# Editing an antibody Fv against a putative metal-binding protein from Bradyrhizobium

The target is a putative metal-binding protein from Bradyrhizobium: MHPEASKLIFEEEVGRWPPDLASTRGWIMHEVAYPVIDCEFTRPGRTPLRLKMSFDDWDDQPPSIALLSSAGALLSSLPPNLSNIYNPSAHPITGRPFVCVAGSREFHTHSSHLNEPWSQFRGKPGFGIGDIMTKLWHGWLKGAG

The starting Fv, with its heavy chain (HC) and light chain (LC) each numbered sequentially, is: VH: EVQLVESGGGLIQPGGSLRLSCAASGFTFSNDDMSWVRQAPGKGLEWVSVIGENGNTYYADSVKGRFTISRDNSKNTLYLQMSSLRAEDTAVYYCARDFLSAFDYWGQGTMVTVSS VL: DIQMTQSPFTLSASVGDRVTITCRASQSIVGYRNWYQQKPGKAPKLLIYAAFLLYSGVPSRFSGSESGTDFTLTISSLQPEDFATYYCQQGDDDSYTFGQGTKVEIK

Co-folded model of the target and the binder:
Amino acid sequence: MHPEASKLIFEEEVGRWPPDLASTRGWIMHEVAYPVIDCEFTRPGRTPLRLKMSFDDWDDQPPSIALLSSAGALLSSLPPNLSNIYNPSAHPITGRPFVCVAGSREFHTHSSHLNEPWSQFRGKPGFGIGDIMTKLWHGWLKGAG
Amino acid sequence: EVQLVESGGGLIQPGGSLRLSCAASGFTFSNDDMSWVRQAPGKGLEWVSVIGENGNTYYADSVKGRFTISRDNSKNTLYLQMSSLRAEDTAVYYCARDFLSAFDYWGQGTMVTVSS
Amino acid sequence: DIQMTQSPFTLSASVGDRVTITCRASQSIVGYRNWYQQKPGKAPKLLIYAAFLLYSGVPSRFSGSESGTDFTLTISSLQPEDFATYYCQQGDDDSYTFGQGTKVEIK
Repeated sequence: MHPEASKLIFEEEVGRWPPDLASTRGWIMHEVAYPVIDCEFTRPGRTPLRLKMSFDDWDDQPPSIALLSSAGALLSSLPPNLSNIYNPSAHPITGRPFVCVAGSREFHTHSSHLNEPWSQFRGKPGFGIGDIMTKLWHGWLKGAG
Repeated sequence: EVQLVESGGGLIQPGGSLRLSCAASGFTFSNDDMSWVRQAPGKGLEWVSVIGENGNTYYADSVKGRFTISRDNSKNTLYLQMSSLRAEDTAVYYCARDFLSAFDYWGQGTMVTVSS
Repeated sequence: DIQMTQSPFTLSASVGDRVTITCRASQSIVGYRNWYQQKPGKAPKLLIYAAFLLYSGVPSRFSGSESGTDFTLTISSLQPEDFATYYCQQGDDDSYTFGQGTKVEIK
């Protein structure tokens, strides 16, 4: 996909979000500018989780999702009590904990999920940027914390 | 085209048993969580039970211990075994596909009437 | 146990009106917040999921929002085909709760 077409799709999807979405959900938006969403999930009494997402070539490719500390350092271990969509094991390519759900590049490039290519999900209901962000947030919220 | 077709409804006396079936087509049934949702005549919607793609089952309190949800992925079929039926179980029973803890595909329903 | 209370229970409106239906949870919920339309003798249809996401094929005059324990469905300009009963719902992996319903009638 041409980078300008990818940018337009990204901006149209994010532009539909309610203006108070982040404050309503307790998200700190460190950056929202194509191709990056850098978002930190927060709630009083719960360990924050920061995710830096790269939407290069969206939506021909799903986002690549890096798990960060609040200070922006790549995590080598997960906070406790996350949903199992957050895999604490080392990803074969990155060597770090990763997001293991359809809609992340780390899921679709993992050897156990090569039979589930992004092309089977792309453009279907539940696989837009807002859907992916909501799945990640619910997975963090539902963790016993 | 996705289709969910319920069957097995009918008239039954209190204390009786009945098995509902839901035939699914047009999607990969084995990958999805499936639910039963009921609606008493003139009343609102009430969730009954869910079975996950992994086989885990959960029930509403009103049916726990009396109803059993199951699935046969080789036949693309969802089941609800109902026992110890009561008058308050009278409803249209819908089969529904779970979509992010919502229900995006619904059958047309099968009527269960529990009366003496 | 989470209870979902819709308001109003019945709403009279004219074509072209802006319609708002509110659903209130009895306590904080972490589950998804969803809206359905149902016409007599038909199965429900999903309109809005995850509070604000529009399901495929649903007209853009439908929108959703959330605030605290409340979430709303809005129809910006009511059409003749929108006279129906609307249900809110919250859902988690193992628990699902519907509101009582709101009937939208011709004024």

Every structure and effect on binding below is a model's prediction, presumably a fair estimate but never a measurement.

## Design 1: LC F52W

LC F52W is computed to be strongly unfavorable relative to the starting design, which remains the baseline. LC F52, in CDR-L2, nestles against target W17, P18, L21 and R25, a largely nonpolar patch that suits a phenyl ring. With tryptophan there, the model cannot place the antibody reliably. The larger indole may be harder to accommodate, although there are no trustworthy new contacts to confirm this.

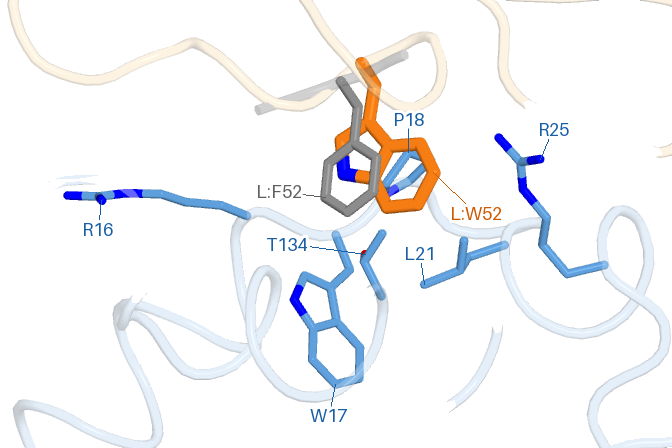
LC F52W near target W17, P18, L21 and R25, with the old side chain in gray, the new one in orange and target residues in blue. Dashes in these pictures mark polar contacts in a single prediction; some don't hold up in repeat predictions, and the text doesn't count them.

## Design 2: HC L100F

HC L100F comes out far ahead in the prediction. The leucine, in CDR-H3, rests against target K135. Phenylalanine keeps that contact and also reaches target G126 and D131. Its broad, flat ring probably covers surface that leucine leaves open, including the hydrocarbon portions of the charged side chains. This design becomes the baseline.

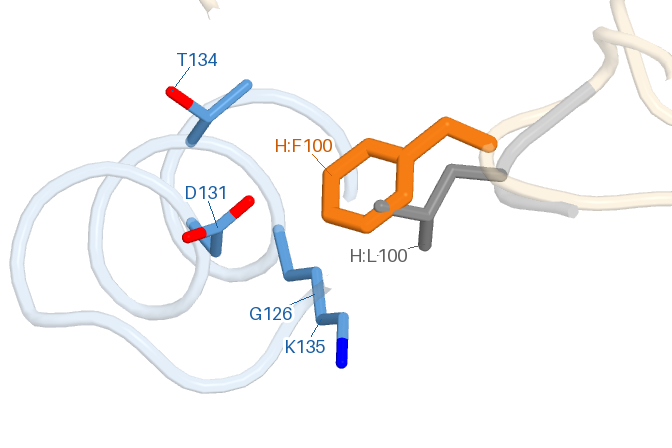
HC L100F beside target G126, D131, T134 and K135.

## Design 3: HC F100K and LC F52I/L53T/S56Y

HC F100K with LC F52I/L53T/S56Y underperforms badly in silico. The antibody settles into a different pose, in which HC K100 forms a backbone-to-backbone hydrogen bond with target G145 and LC I52 lies against target P125, away from the patch that held LC F52. Also in CDR-L2, LC T53 loses the leucine's contacts with target G130 and D131, and LC Y56 finds no lasting partner where serine had grazed target P125.

Removing both interface phenyl rings plausibly undermines the original pose, but the edits cannot be judged separately. None is kept.

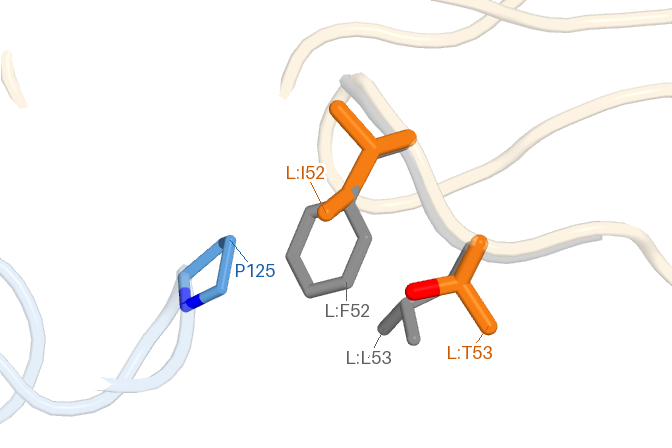
LC F52I/L53T near target P125, with the old binder laid onto the new pose.

## Design 4: HC N54D/A102G and LC G31A/R33H

Together, HC N54D/A102G and LC G31A/R33H are expected to enhance affinity. In CDR-L1, LC G31 only skims target H138, whereas alanine sits against both W137 and H138. The side chains at HC 54 in CDR-H2, HC 102 in CDR-H3 and LC 33 in CDR-L1 have no persistent target contact before or after.

Neighboring contacts shift as well. LC I29 now meets target W137 and L141, and LC A50 meets target T134. Meanwhile, LC V30 loses its backbone hydrogen bond to target H138, and LC L53 parts from target G130. Alanine adds a methyl group and restricts the backbone, which may seat CDR-L1 better on the target helix, though the other edits could contribute indirectly. All four enter the baseline.

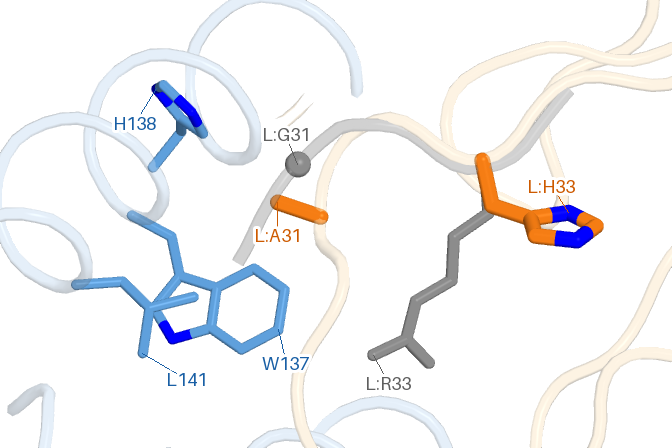
LC G31A/R33H near target W137, H138 and L141, with the old binder laid onto the new pose.

## Design 5: HC F99L/F100N and LC V30I/A31G

The prediction puts HC F99L/F100N with LC V30I/A31G far behind the baseline. Before these edits, HC F99 lies over target P125 and G126, next to the surface covered by HC F100. LC A31 touches target W137 and H138, while LC V30 has no stable partner. The edited antibody has no dependable modelled placement. A likely reason is that nonpolar surface is stripped from CDR-H3 and CDR-L1 at once. The baseline stands.

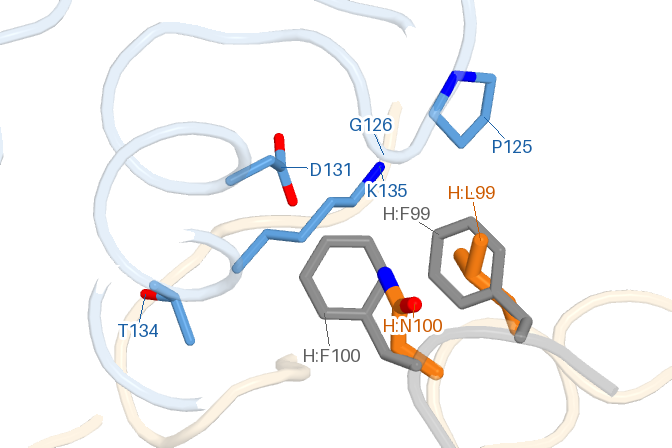
HC F99L/F100N with target P125, G126, D131 and K135.

## Design 6: LC D92F

LC D92F is expected to reduce affinity. The aspartate, in CDR-L3, forms a salt bridge with target K142. Phenylalanine still leans on that lysine and makes a backbone hydrogen bond to it, but cannot pair with its charge.

LC I29 also leaves target W137 and L141, and LC A31 leaves target H138. New contacts from HC F100 and LC V30 apparently do not compensate. The cost may come from the lost charge pair, the rearranged CDR-L1 contacts or both, and LC D92 is retained.

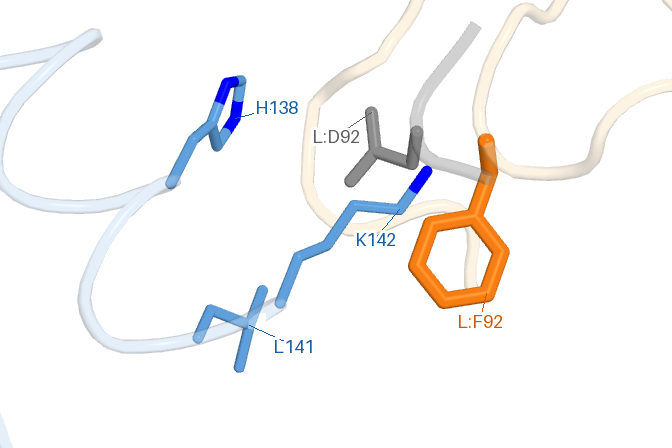
LC D92F beside target H138, L141 and K142.

## Design 7: HC G52K

HC G52K is computed to be roughly neutral. Neither glycine nor lysine at this CDR-H2 position engages the target consistently, which probably explains why added bulk and charge matter so little. LC L53 regains its contact with target G130 without evident benefit, and the edit is not carried forward.

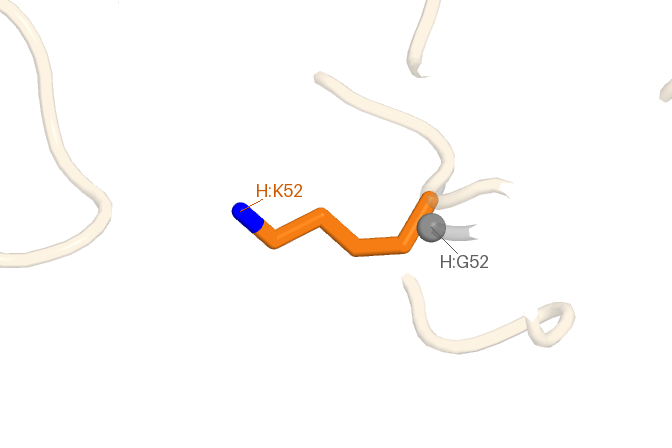
HC G52K, with no target residue close enough to be drawn.

## Design 8: HC D98G and LC V30D/F52Y/D92F

Combining HC D98G with LC V30D/F52Y/D92F is computed to be highly unfavorable. LC Y52 merely brushes target T24 and R25, giving up the phenylalanine's contacts with W17, P18 and L21. LC F92 loses the salt bridge and scarcely reaches target K142, while LC I29 and A31 shed contacts with the helix. HC 98, in CDR-H3, has no lasting contact in either form.

There are gains, notably LC D30, which forms a salt bridge with target R43 and touches L141, but they seem too small to offset the losses. The tyrosine hydroxyl may suit the nonpolar patch poorly, although this design does not isolate it. The baseline is unchanged.

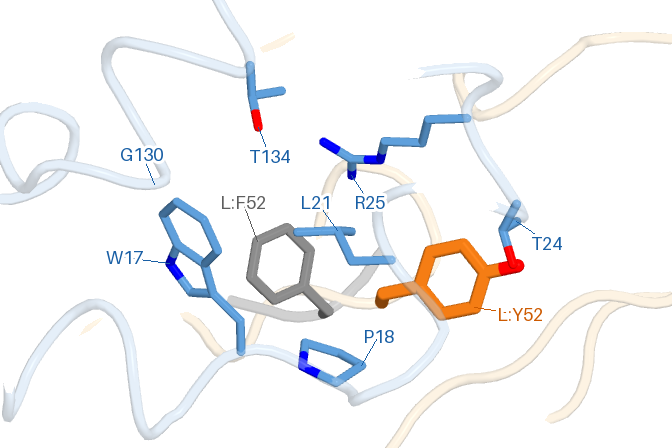
LC F52Y with target W17, P18, L21, T24 and R25.

## Design 9: HC F99L and LC F52P/L53F/D92E

HC F99L with LC F52P/L53F/D92E underperforms the baseline in silico. HC L99 keeps target P125 but loses G126, and LC P52 retains only target P18. LC F53 trades the leucine's contact with target D131 for L21 and G130, perhaps partly standing in for the missing ring next door. LC E92 hydrogen-bonds to target H138 instead of pairing with K142, so preserving the charge does not preserve the salt bridge here.

HC N31 and D32 gain contacts with target Q120, F121 and K124, while LC I29 and A50 lose packing against the helix. The exchange appears to be a net loss, and the edits are dropped.

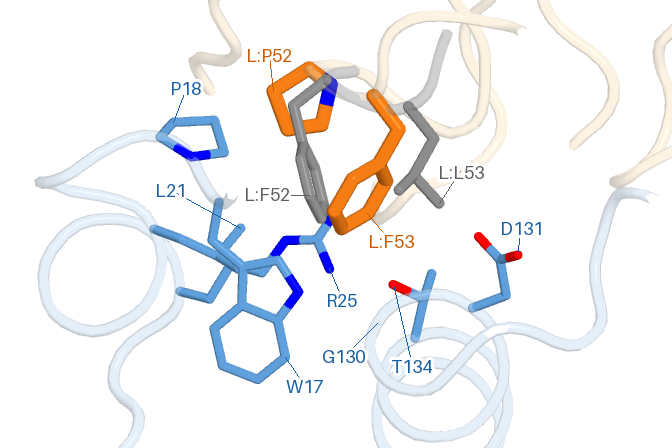
LC F52P/L53F near target W17, P18, L21, R25, G130 and D131.

## Design 10: HC S101G

HC S101G comes out about level in the prediction. Although this CDR-H3 position adjoins HC F100, neither serine nor glycine holds a contact with the target. The serine side chain therefore seems to contribute little, and the baseline stays as it is.

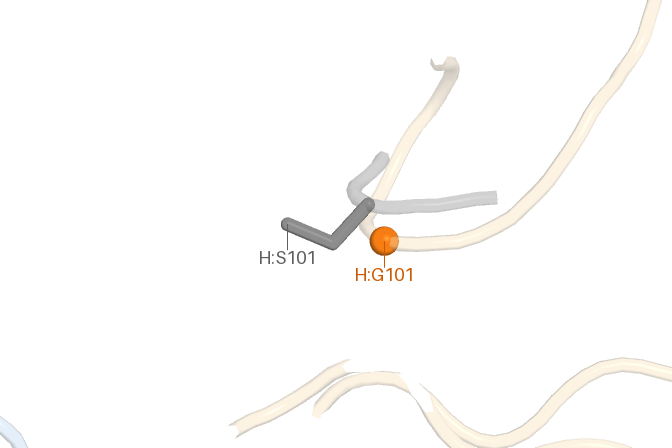
HC S101G, with no target residue near enough to show.

## Design 11: HC F99I and LC S28W/A31L/D92E

HC F99I with LC S28W/A31L/D92E is expected to reduce affinity sharply. In the baseline, LC S28 of CDR-L1 just grazes target R43, and the other edited positions engage target P125, G126, W137, H138 and K142. The model finds no convincing arrangement for the edited antibody, so its contacts cannot explain the result. Leucine may be too large for the space at LC 31, but any of the edits could contribute. None is adopted.

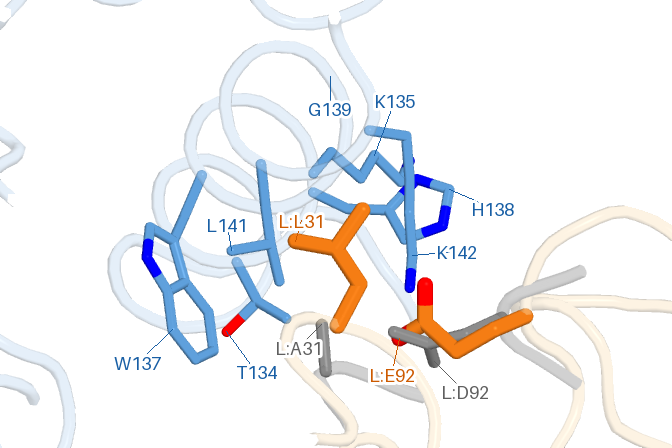
LC A31L/D92E near target W137, H138, L141 and K142, with the variant laid onto the earlier design's pose.

## Design 12: HC E53D

HC E53D leaves predicted affinity essentially unchanged. It shortens an acidic CDR-H2 side chain by one methylene group, and neither version has a stable target partner. As in design 7, LC L53 picks up target G130 to no clear effect. The baseline keeps its glutamate.

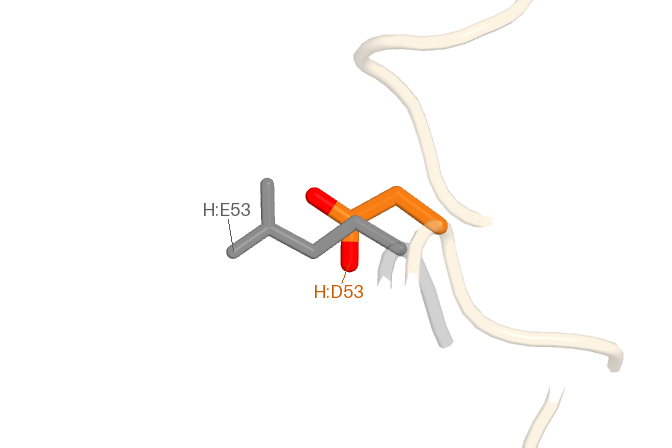
HC E53D, with no target residue within drawing range.

## Design 13: HC F99I

On its own, HC F99I falls far behind in the prediction. Phenylalanine covers target P125 and G126, whereas isoleucine makes only glancing contact with P125. The adjacent HC F100 loses target D131 and gains F127, and LC L53 gains target G130.

Aromatic rings stack well on proline and on the exposed backbone of glycine, and a branched aliphatic side chain probably cannot reproduce that fit. This reading also agrees with the loss of target G126 by HC L99 in design 9. HC F99 stays.

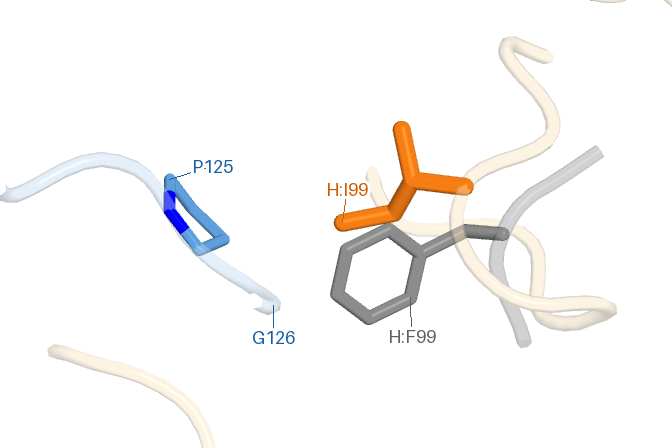
HC F99I beside target P125 and G126.

## Design 14: HC F100W and LC A31G/F52W/D92F

In silico, HC F100W with LC A31G/F52W/D92F underperforms by a wide margin. HC W100 keeps target D131 and K135 but exchanges G126 for T134. LC G31 loses target W137 and H138 and only skims R25, and LC F92 again touches target K142 without a salt bridge. LC I29 loses its helix contacts as those of LC V30 and Y32 rearrange.

LC W52 contacts target W17, P18, L21 and G130, so an indole can occupy this patch, though here without R25. The penalty cannot be assigned to one edit, but LC F52W and D92F are each computed to be unfavorable alone. The baseline holds.

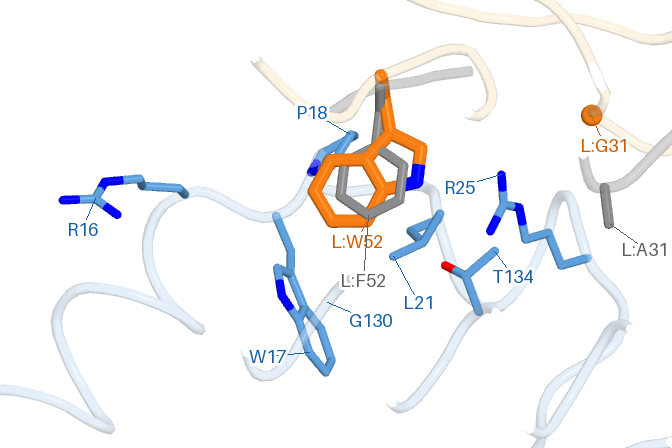
LC A31G/F52W with target W17, P18, L21, R25 and G130.

## Design 15: LC A50H

LC A50H is computed to be very unfavorable. This CDR-L2 alanine lies against target T134 and makes a backbone hydrogen bond to target R25. With histidine, no reliable complex emerges. The alanine's contacts suggest a close approach that leaves too little room for an imidazole ring, and the edit is discarded.

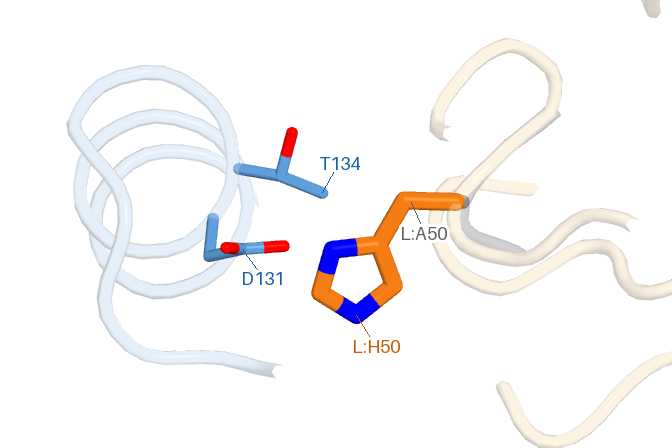
LC A50H near target D131 and T134.

## The resulting Fv

Design 4 is the best overall, carrying HC N54D/L100F/A102G and LC G31A/R33H. It far outperforms the starting design in silico, and its interface is predicted with confidence.

Its sequence is: VH: EVQLVESGGGLIQPGGSLRLSCAASGFTFSNDDMSWVRQAPGKGLEWVSVIGEDGNTYYADSVKGRFTISRDNSKNTLYLQMSSLRAEDTAVYYCARDFFSGFDYWGQGTMVTVSS VL: DIQMTQSPFTLSASVGDRVTITCRASQSIVAYHNWYQQKPGKAPKLLIYAAFLLYSGVPSRFSGSESGTDFTLTISSLQPEDFATYYCQQGDDDSYTFGQGTKVEIK

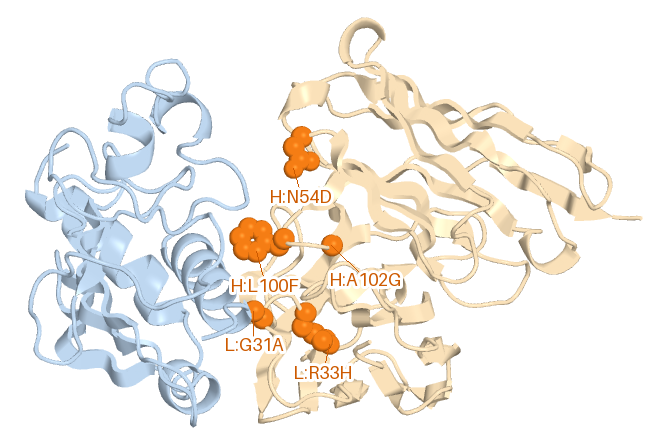
The whole final complex, with the target in pale blue, the binder in pale orange and side chains that differ from the start as orange spheres.

## What this target wants from a binder

The predictions favor phenylalanine at HC 99, over target P125 and G126; at HC 100, against target G126, D131 and K135; and at LC 52, on target W17, P18, L21 and R25. A single-edit comparison supports each choice.

Close to the target helix, they favor small side chains. Alanine suits LC 50, and alanine at LC 31 accompanies better modelled packing around target W137, H138 and L141, although it is never tested alone. Aspartate is preferred at LC 92, where it joins LC D93 in pairing with target K142. LC E66 with target R25 and LC Y49 with target D131 supply further polar contacts whose importance is untested.

The predictions argue against isoleucine at HC 99, tryptophan at LC 52, histidine at LC 50 and phenylalanine at LC 92, and against combinations that remove the interface phenyl rings. Isolated edits at HC 52, 53 and 101, which lack lasting target contacts, change little. Overall, the computed preference is for flat rings on the broad patches, small residues where the chains approach closely, and negative charge facing target K142.